# Side-chain replacements in a minibinder against PAI 2

Target, the bacterial protease synthase and sporulation protein PAI 2: MYIPKHFEEPDVSVLHALIRSHPLGTWVVPTREGLVVNHVPFLIDATRGEYGTLIGHVARANPVWKSFTMESACVVIFQGPQTYITPSWYPTKQTHGKAVPTWNYAVVHAHGTALSVDESGWLLKHVTELSDLHESERAIPWSVSDAPPDYIDNMLKAIIGIEIPISTLVGKWKMSQNRPQSDQWGTITGLHERGDSNSRQVATLIAQHLKKED

Starting binder, 64 residues: GKRPLTKKEKRAKLGINFMENYVKSKKAKGILDKDLVFELMEVFGPLMEEKDKKIFKRRIMKAM

Predicted starting complex, target first:
């Protein structure tokens, strides 16, 4: 990934926070026959390795886990807040017109070598943790115990666990840091005017970078 | 000025001037959304020290 210095996010805790808030990763595995791409919800275990370990699962019928080699590096892409930025929000456009459209976005790439896990206790623990995390905000959370135990056992036989110890973790926060501060104020205002969730999240990230310029 | 502004003071000055002009422009066009202005004040206020936040609130409330 090309990362100009202005847009580099080196703080591992910030990168992990993006993974947790946008956990459906685009998982790219190189093979002899080309790239295999899957979309997998991941958990991040920050306690396992310098950059943590990604934990997920795939259908057992998915051939991707049968092709793992110790030499095959893969990447998981976590796409965060993203939106189009109009130069009409820039005070500098009003002054001299020297502005063009761009996209603001936050993204994380996690590189590693994937391992399969075919152990029922591990699988049960993983799917329980995954569902409990995503159910935690509900007034009446669903849990694994709500389903018949024999149904759960059969579902576990249909999946394979995936662990990806992260060897390289990189982030890009393209959040108008290269614009004059007046244009950053104008962009935050325009994004709130537009008002959708992506726009407000991008505005929050722009404001956070403005504060860091202290 | 008599002394250089700090980074925080420069940021606050730019934000206050931008937001005041924004409010005045929208009001002149008859399209001012006051709920949005209050939302933006909550976004911009934490970027300012208390003295500048008071100036900001006063200037924007007057412009509305």

The site is mostly helical, spanning target residues Gln181 to Asp214, with Pro91 nearby. Trp185, Ile188, Thr189 and Leu210 offer nonpolar surface, while His192, Glu193, Arg200, Lys211 and Asp214 offer polar or charged groups. The binder faces them with helices 1 and 2.

All structures and binding outcomes here are computed, not measured. Each mutant carries one replacement in the running best binder.

## 1. p.Leu36Ile

Leu36, in binder helix 2, rests against target His192 and Glu193. Predicted binding deteriorates after p.Leu36Ile.

The mutant cannot be placed reliably on the target, so there are no contacts to explain the loss. The starting design remains the running best.

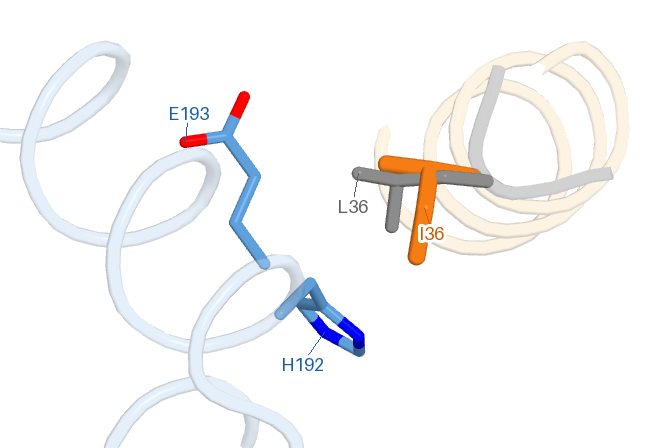
p.Leu36Ile, with the old side chain gray, the new one orange, and target His192 and Glu193 blue. Only one of the repeated predictions is pictured each time, with dashes for its possible hydrogen bonds; only those that persist from model to model count as bonds in the text.

## 2. p.Gly15Leu

Gly15, in binder helix 1, only grazes target Trp185. With p.Gly15Leu, the complex is expected to be far more stable.

Leu15 packs against Trp185, as binder Leu14 now does. Elsewhere, packing is lost between binder Arg11, Phe18 and Leu47 and target Leu210, Thr189 and Trp185, respectively. Leucine probably buries indole surface that glycine leaves exposed, and may also steady the helix. This mutant becomes the running best.

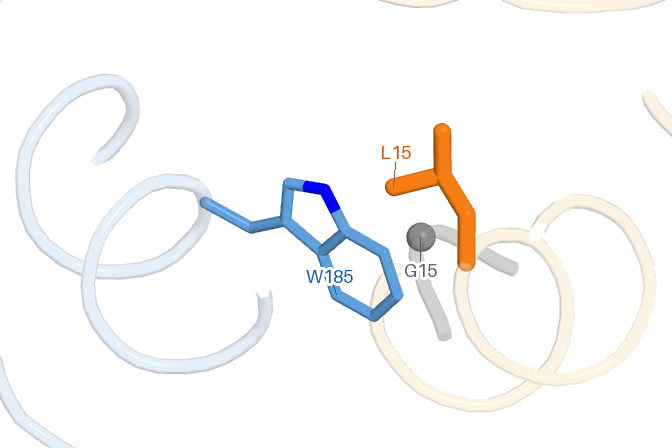
p.Gly15Leu beside target Trp185.

## 3. p.Arg11Lys

Arg11, in binder helix 1, touches target Gln181, hydrogen-bonds to the Leu210 backbone and forms a salt bridge with Asp214. The predicted binding outlook for p.Arg11Lys is likely neutral.

Lys11 keeps only the Gln181 contact, suggesting that arginine's polar links add little net stability, perhaps because water competes for them. Arg11 stays.

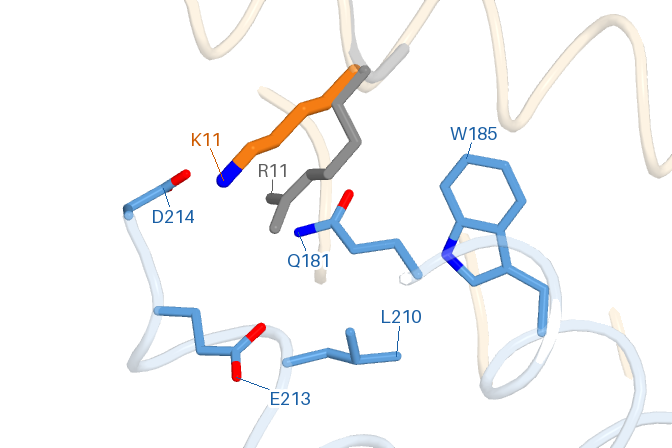
p.Arg11Lys with target Gln181, Trp185, Leu210, Glu213 and Asp214.

## 4. p.Phe18Gly

Phe18, in binder helix 1, lies over target Trp185 and Gly186. In the model, p.Phe18Gly greatly weakens binding.

No dependable bound arrangement emerges. Removing the ring probably empties the space above target Gly186, and glycine may loosen the binder helix. Phe18 is kept.

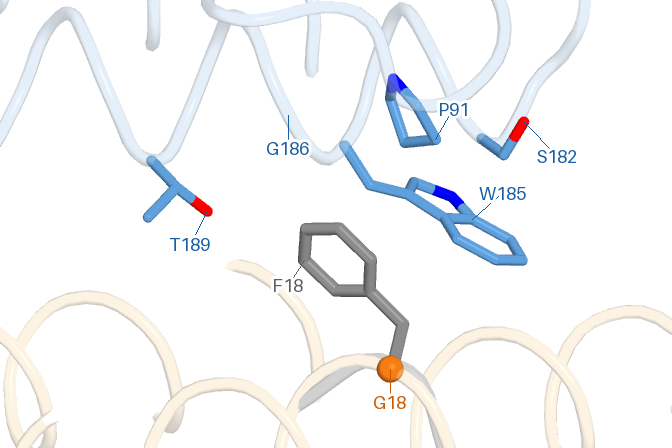
p.Phe18Gly overlaid on the earlier design's pose, with target Pro91, Ser182, Trp185, Gly186 and Thr189.

## 5. p.Leu47Arg

Leu47, in binder helix 2, sits against target Leu210 and Lys211. The binder with p.Leu47Arg is predicted to be a far weaker hit than the running best.

Its position on the target is uncertain. Arginine plausibly disrupts nonpolar packing while bringing positive charge close to target Lys211. Leu47 stays.

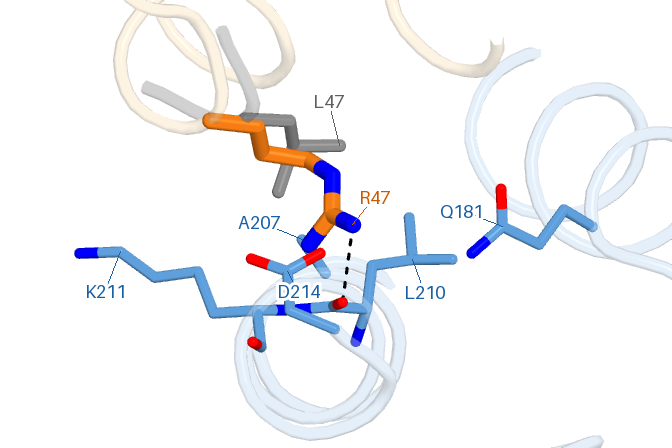
p.Leu47Arg with target Gln181, Ala207, Leu210, Lys211 and Asp214.

## 6. p.Lys26His

Lys26, in binder helix 1, forms a salt bridge with target Glu193. The p.Lys26His variant is expected to bind less tightly than the running best.

His26 hardly reaches Glu193. Shorter and mostly uncharged, histidine probably cannot replace the ion pair. Lys26 is retained.

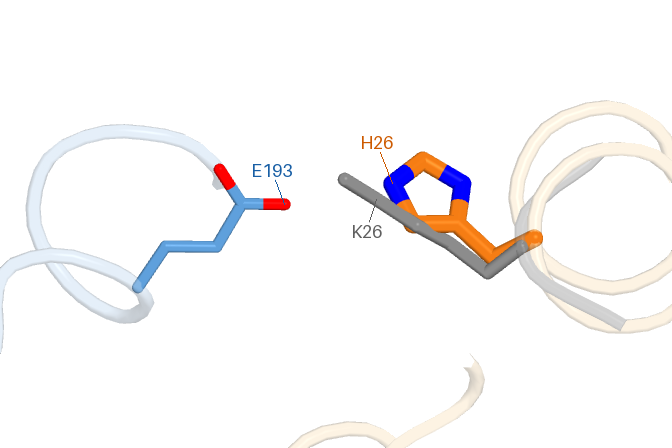
p.Lys26His beside target Glu193.

## 7. p.Lys62Glu

Lys62, in binder helix 3, has no consistent target contact. Computed binding remains comparable after p.Lys62Glu.

Glu62 has none either, so the charge reversal is probably too remote to matter. The running best is unchanged.

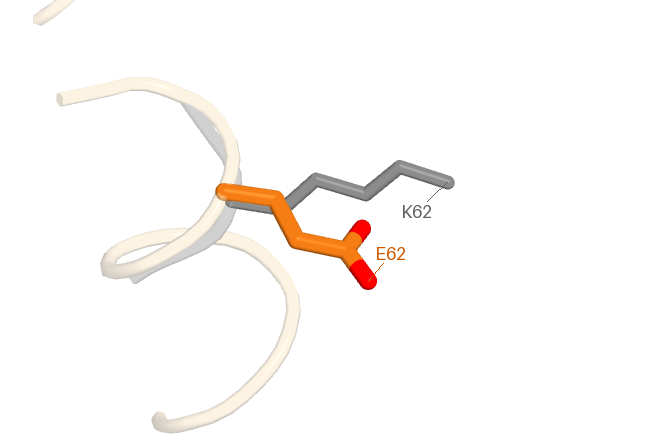
p.Lys62Glu, with no target residue near enough to draw.

## 8. p.Phe44Trp

Phe44, in binder helix 2, meets target Trp185 and Ile188. If the binder acquires p.Phe44Trp, the complex is predicted to be less stable.

Trp44 touches the same residues, so the contacts alone do not explain the decline. The larger ring may fit this space less comfortably. Phe44 stays.

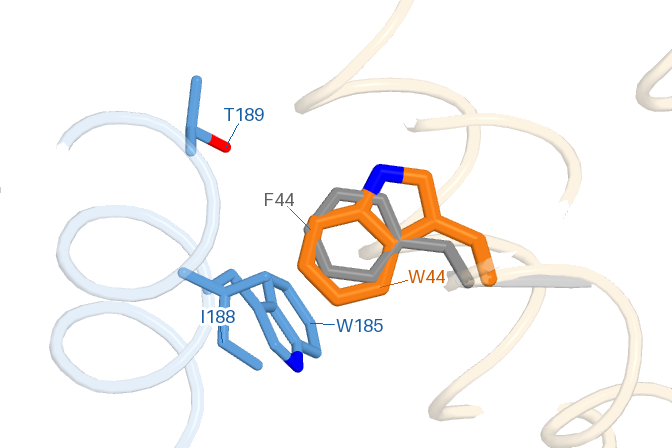
p.Phe44Trp with target Trp185, Ile188 and Thr189.

## 9. p.Pro46Tyr

Pro46, in binder helix 2, just brushes target Lys211. The modelled binding outlook for p.Pro46Tyr is likely neutral.

Tyr46 lies against target Ala207, Gln208 and Lys211, and its backbone hydrogen-bonds to Lys211. These added contacts may be too peripheral to contribute much. The replacement is not carried forward.

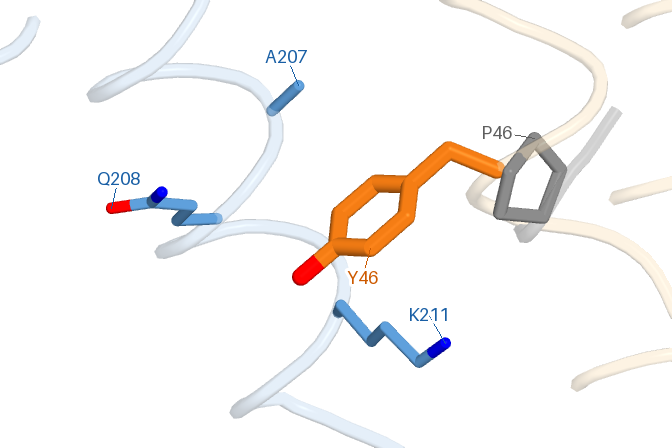
p.Pro46Tyr with target Ala207, Gln208 and Lys211.

## 10. p.Pro46Gly

Binder Pro46, with its marginal contact to target Lys211, now becomes glycine. The replacement has no appreciable effect on predicted binding.

Gly46 also only skims Lys211. With proline, tyrosine and glycine faring alike, this position appears permissive. Pro46 remains.

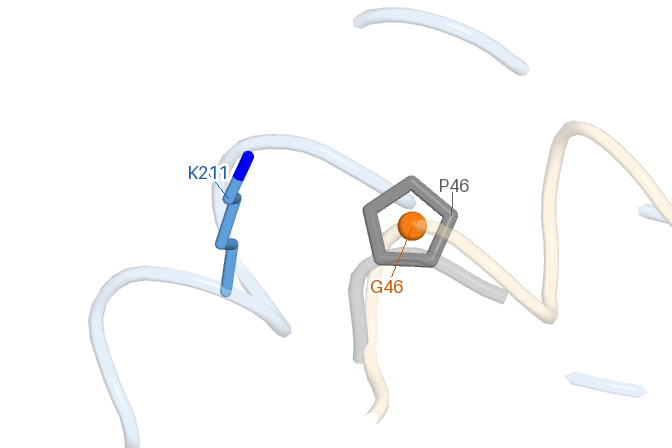
p.Pro46Gly beside target Lys211.

## 11. p.Leu14Glu

Leu14, in binder helix 1, leans on target Trp185. The binder with p.Leu14Glu is a stronger predicted hit than the running best.

Glu14 still packs against Trp185, so the contacts leave the gain unexplained. Its methylene groups may preserve the packing while its carboxylate complements binder Lys10 and Arg11, a helical turn away. This mutant becomes the running best.

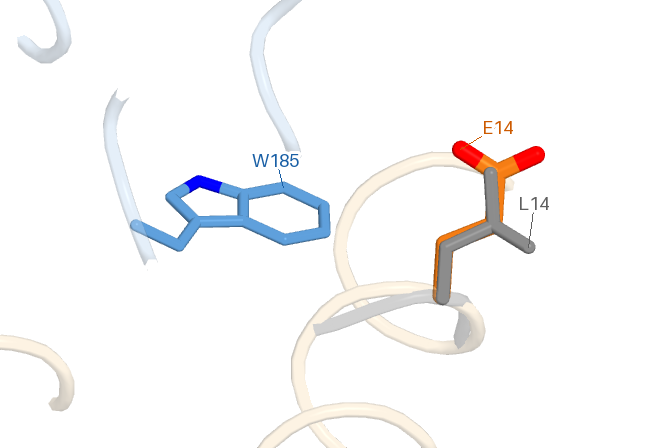
p.Leu14Glu beside target Trp185.

## 12. p.Glu42Pro

Glu42, in binder helix 2, makes no lasting target contact. The p.Glu42Pro variant is expected to bind about as well as the running best.

Pro42 also stays clear. Binder Phe18 and Phe44 gain contact with target Thr189, while binder Val43 loses target His192. Proline often distorts helices, but any effects here may balance out. Glu42 is kept.

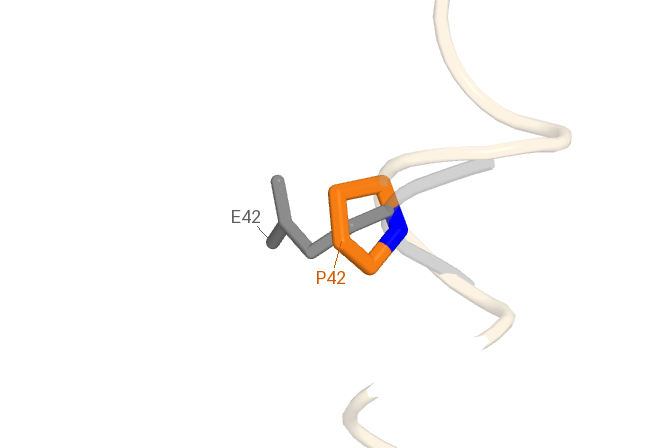
p.Glu42Pro, with no target residue close enough to show.

## 13. p.Ser25Ala

Ser25, in binder helix 1, has no regular partner on the target. Predicted binding remains comparable after p.Ser25Ala.

Ala25 finds no partner either, suggesting that the hydroxyl is dispensable. The running best keeps Ser25.

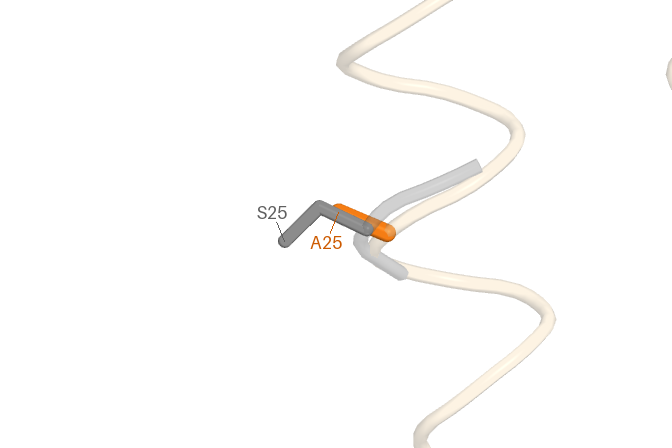
p.Ser25Ala, with no target residue within drawing range.

## 14. p.Leu40Phe

Leu40, in binder helix 2, contacts target Thr189 and His192. With p.Leu40Phe, the modelled complex is far less stable.

Phe40 retains both partners. Binder Phe18 and Phe44 pick up target Thr189, and binder Glu39 stops packing against target His192. These shifts do not account for so large a loss, but the rigid ring may crowd a space suited to leucine. Leu40 stays.

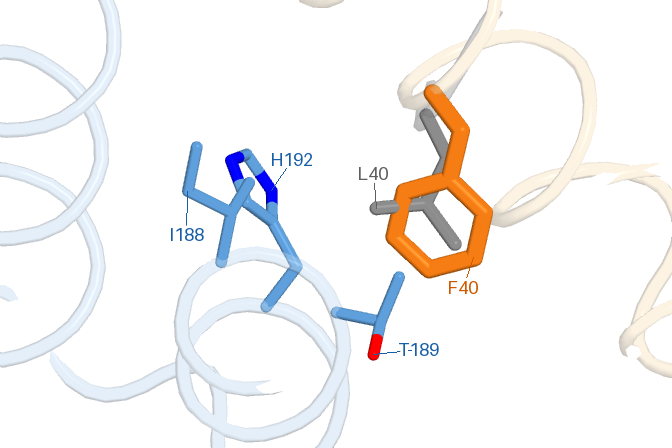
p.Leu40Phe with target Ile188, Thr189 and His192.

## 15. p.Leu36Ile

Binder Leu36 still touches target His192 and Glu193, now in a design carrying Glu14 and Leu15. Here p.Leu36Ile improves predicted binding.

Ile36 keeps only Glu193. Binder Leu40 gains target Ile188, binder Phe18 and Phe44 gain target Thr189, and binder Glu39 loses its packing against target His192. Isoleucine's branching may let the helices settle differently. The same replacement fares worse in mutant 1, so its value seems to depend on the intervening replacements, though neither is isolated as the cause. Ile36 is carried forward.

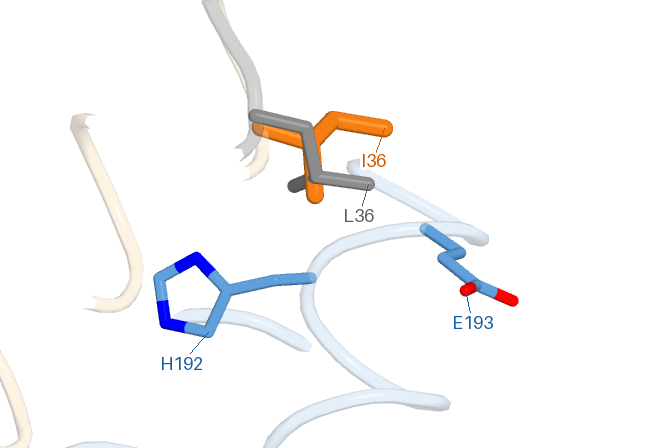
p.Leu36Ile with target His192 and Glu193.

## The resulting design

The overall best is p.Leu14Glu + p.Gly15Leu + p.Leu36Ile. Its interface is modelled with confidence, and its predicted binding is far better than the starting design's.

Final binder: GKRPLTKKEKRAKELINFMENYVKSKKAKGILDKDIVFELMEVFGPLMEEKDKKIFKRRIMKAM

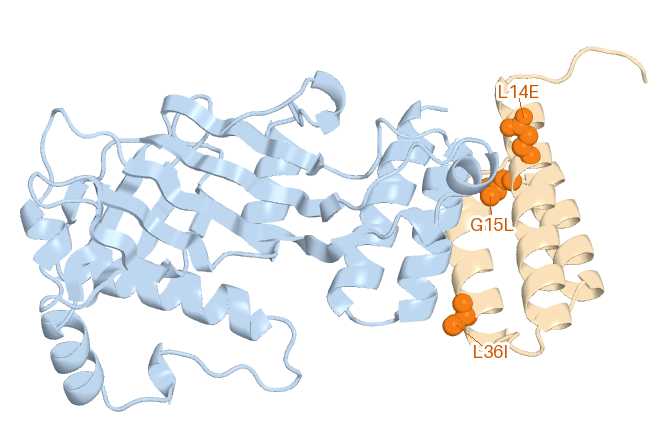
The whole final complex, with the target pale blue, the binder pale orange and side chains that differ from the start as orange spheres.

## What the target wants

The predictions favor nonpolar cover over target Trp185, Gly186, Ile188 and Thr189, supplied by binder Leu15, Phe18, Leu40 and Phe44. Leucine in place of glycine at position 15 gives the largest predicted gain. Binder Leu47 extends this surface toward target Leu210 and Lys211.

Around that core, they favor glutamate at binder position 14, a lysine at 26 that reaches target Glu193, and isoleucine at 36 once Glu14 and Leu15 are present. Binder Tyr22 and Glu39 make polar contacts, but their importance is untested. Binder positions 11, 25, 42, 46 and 62 tolerate the replacements tried, without benefit.

In the binder, the predictions argue against removing the ring at 18, shortening lysine to histidine at 26, placing arginine at 47, or adding aromatic bulk at 44 and especially at 40.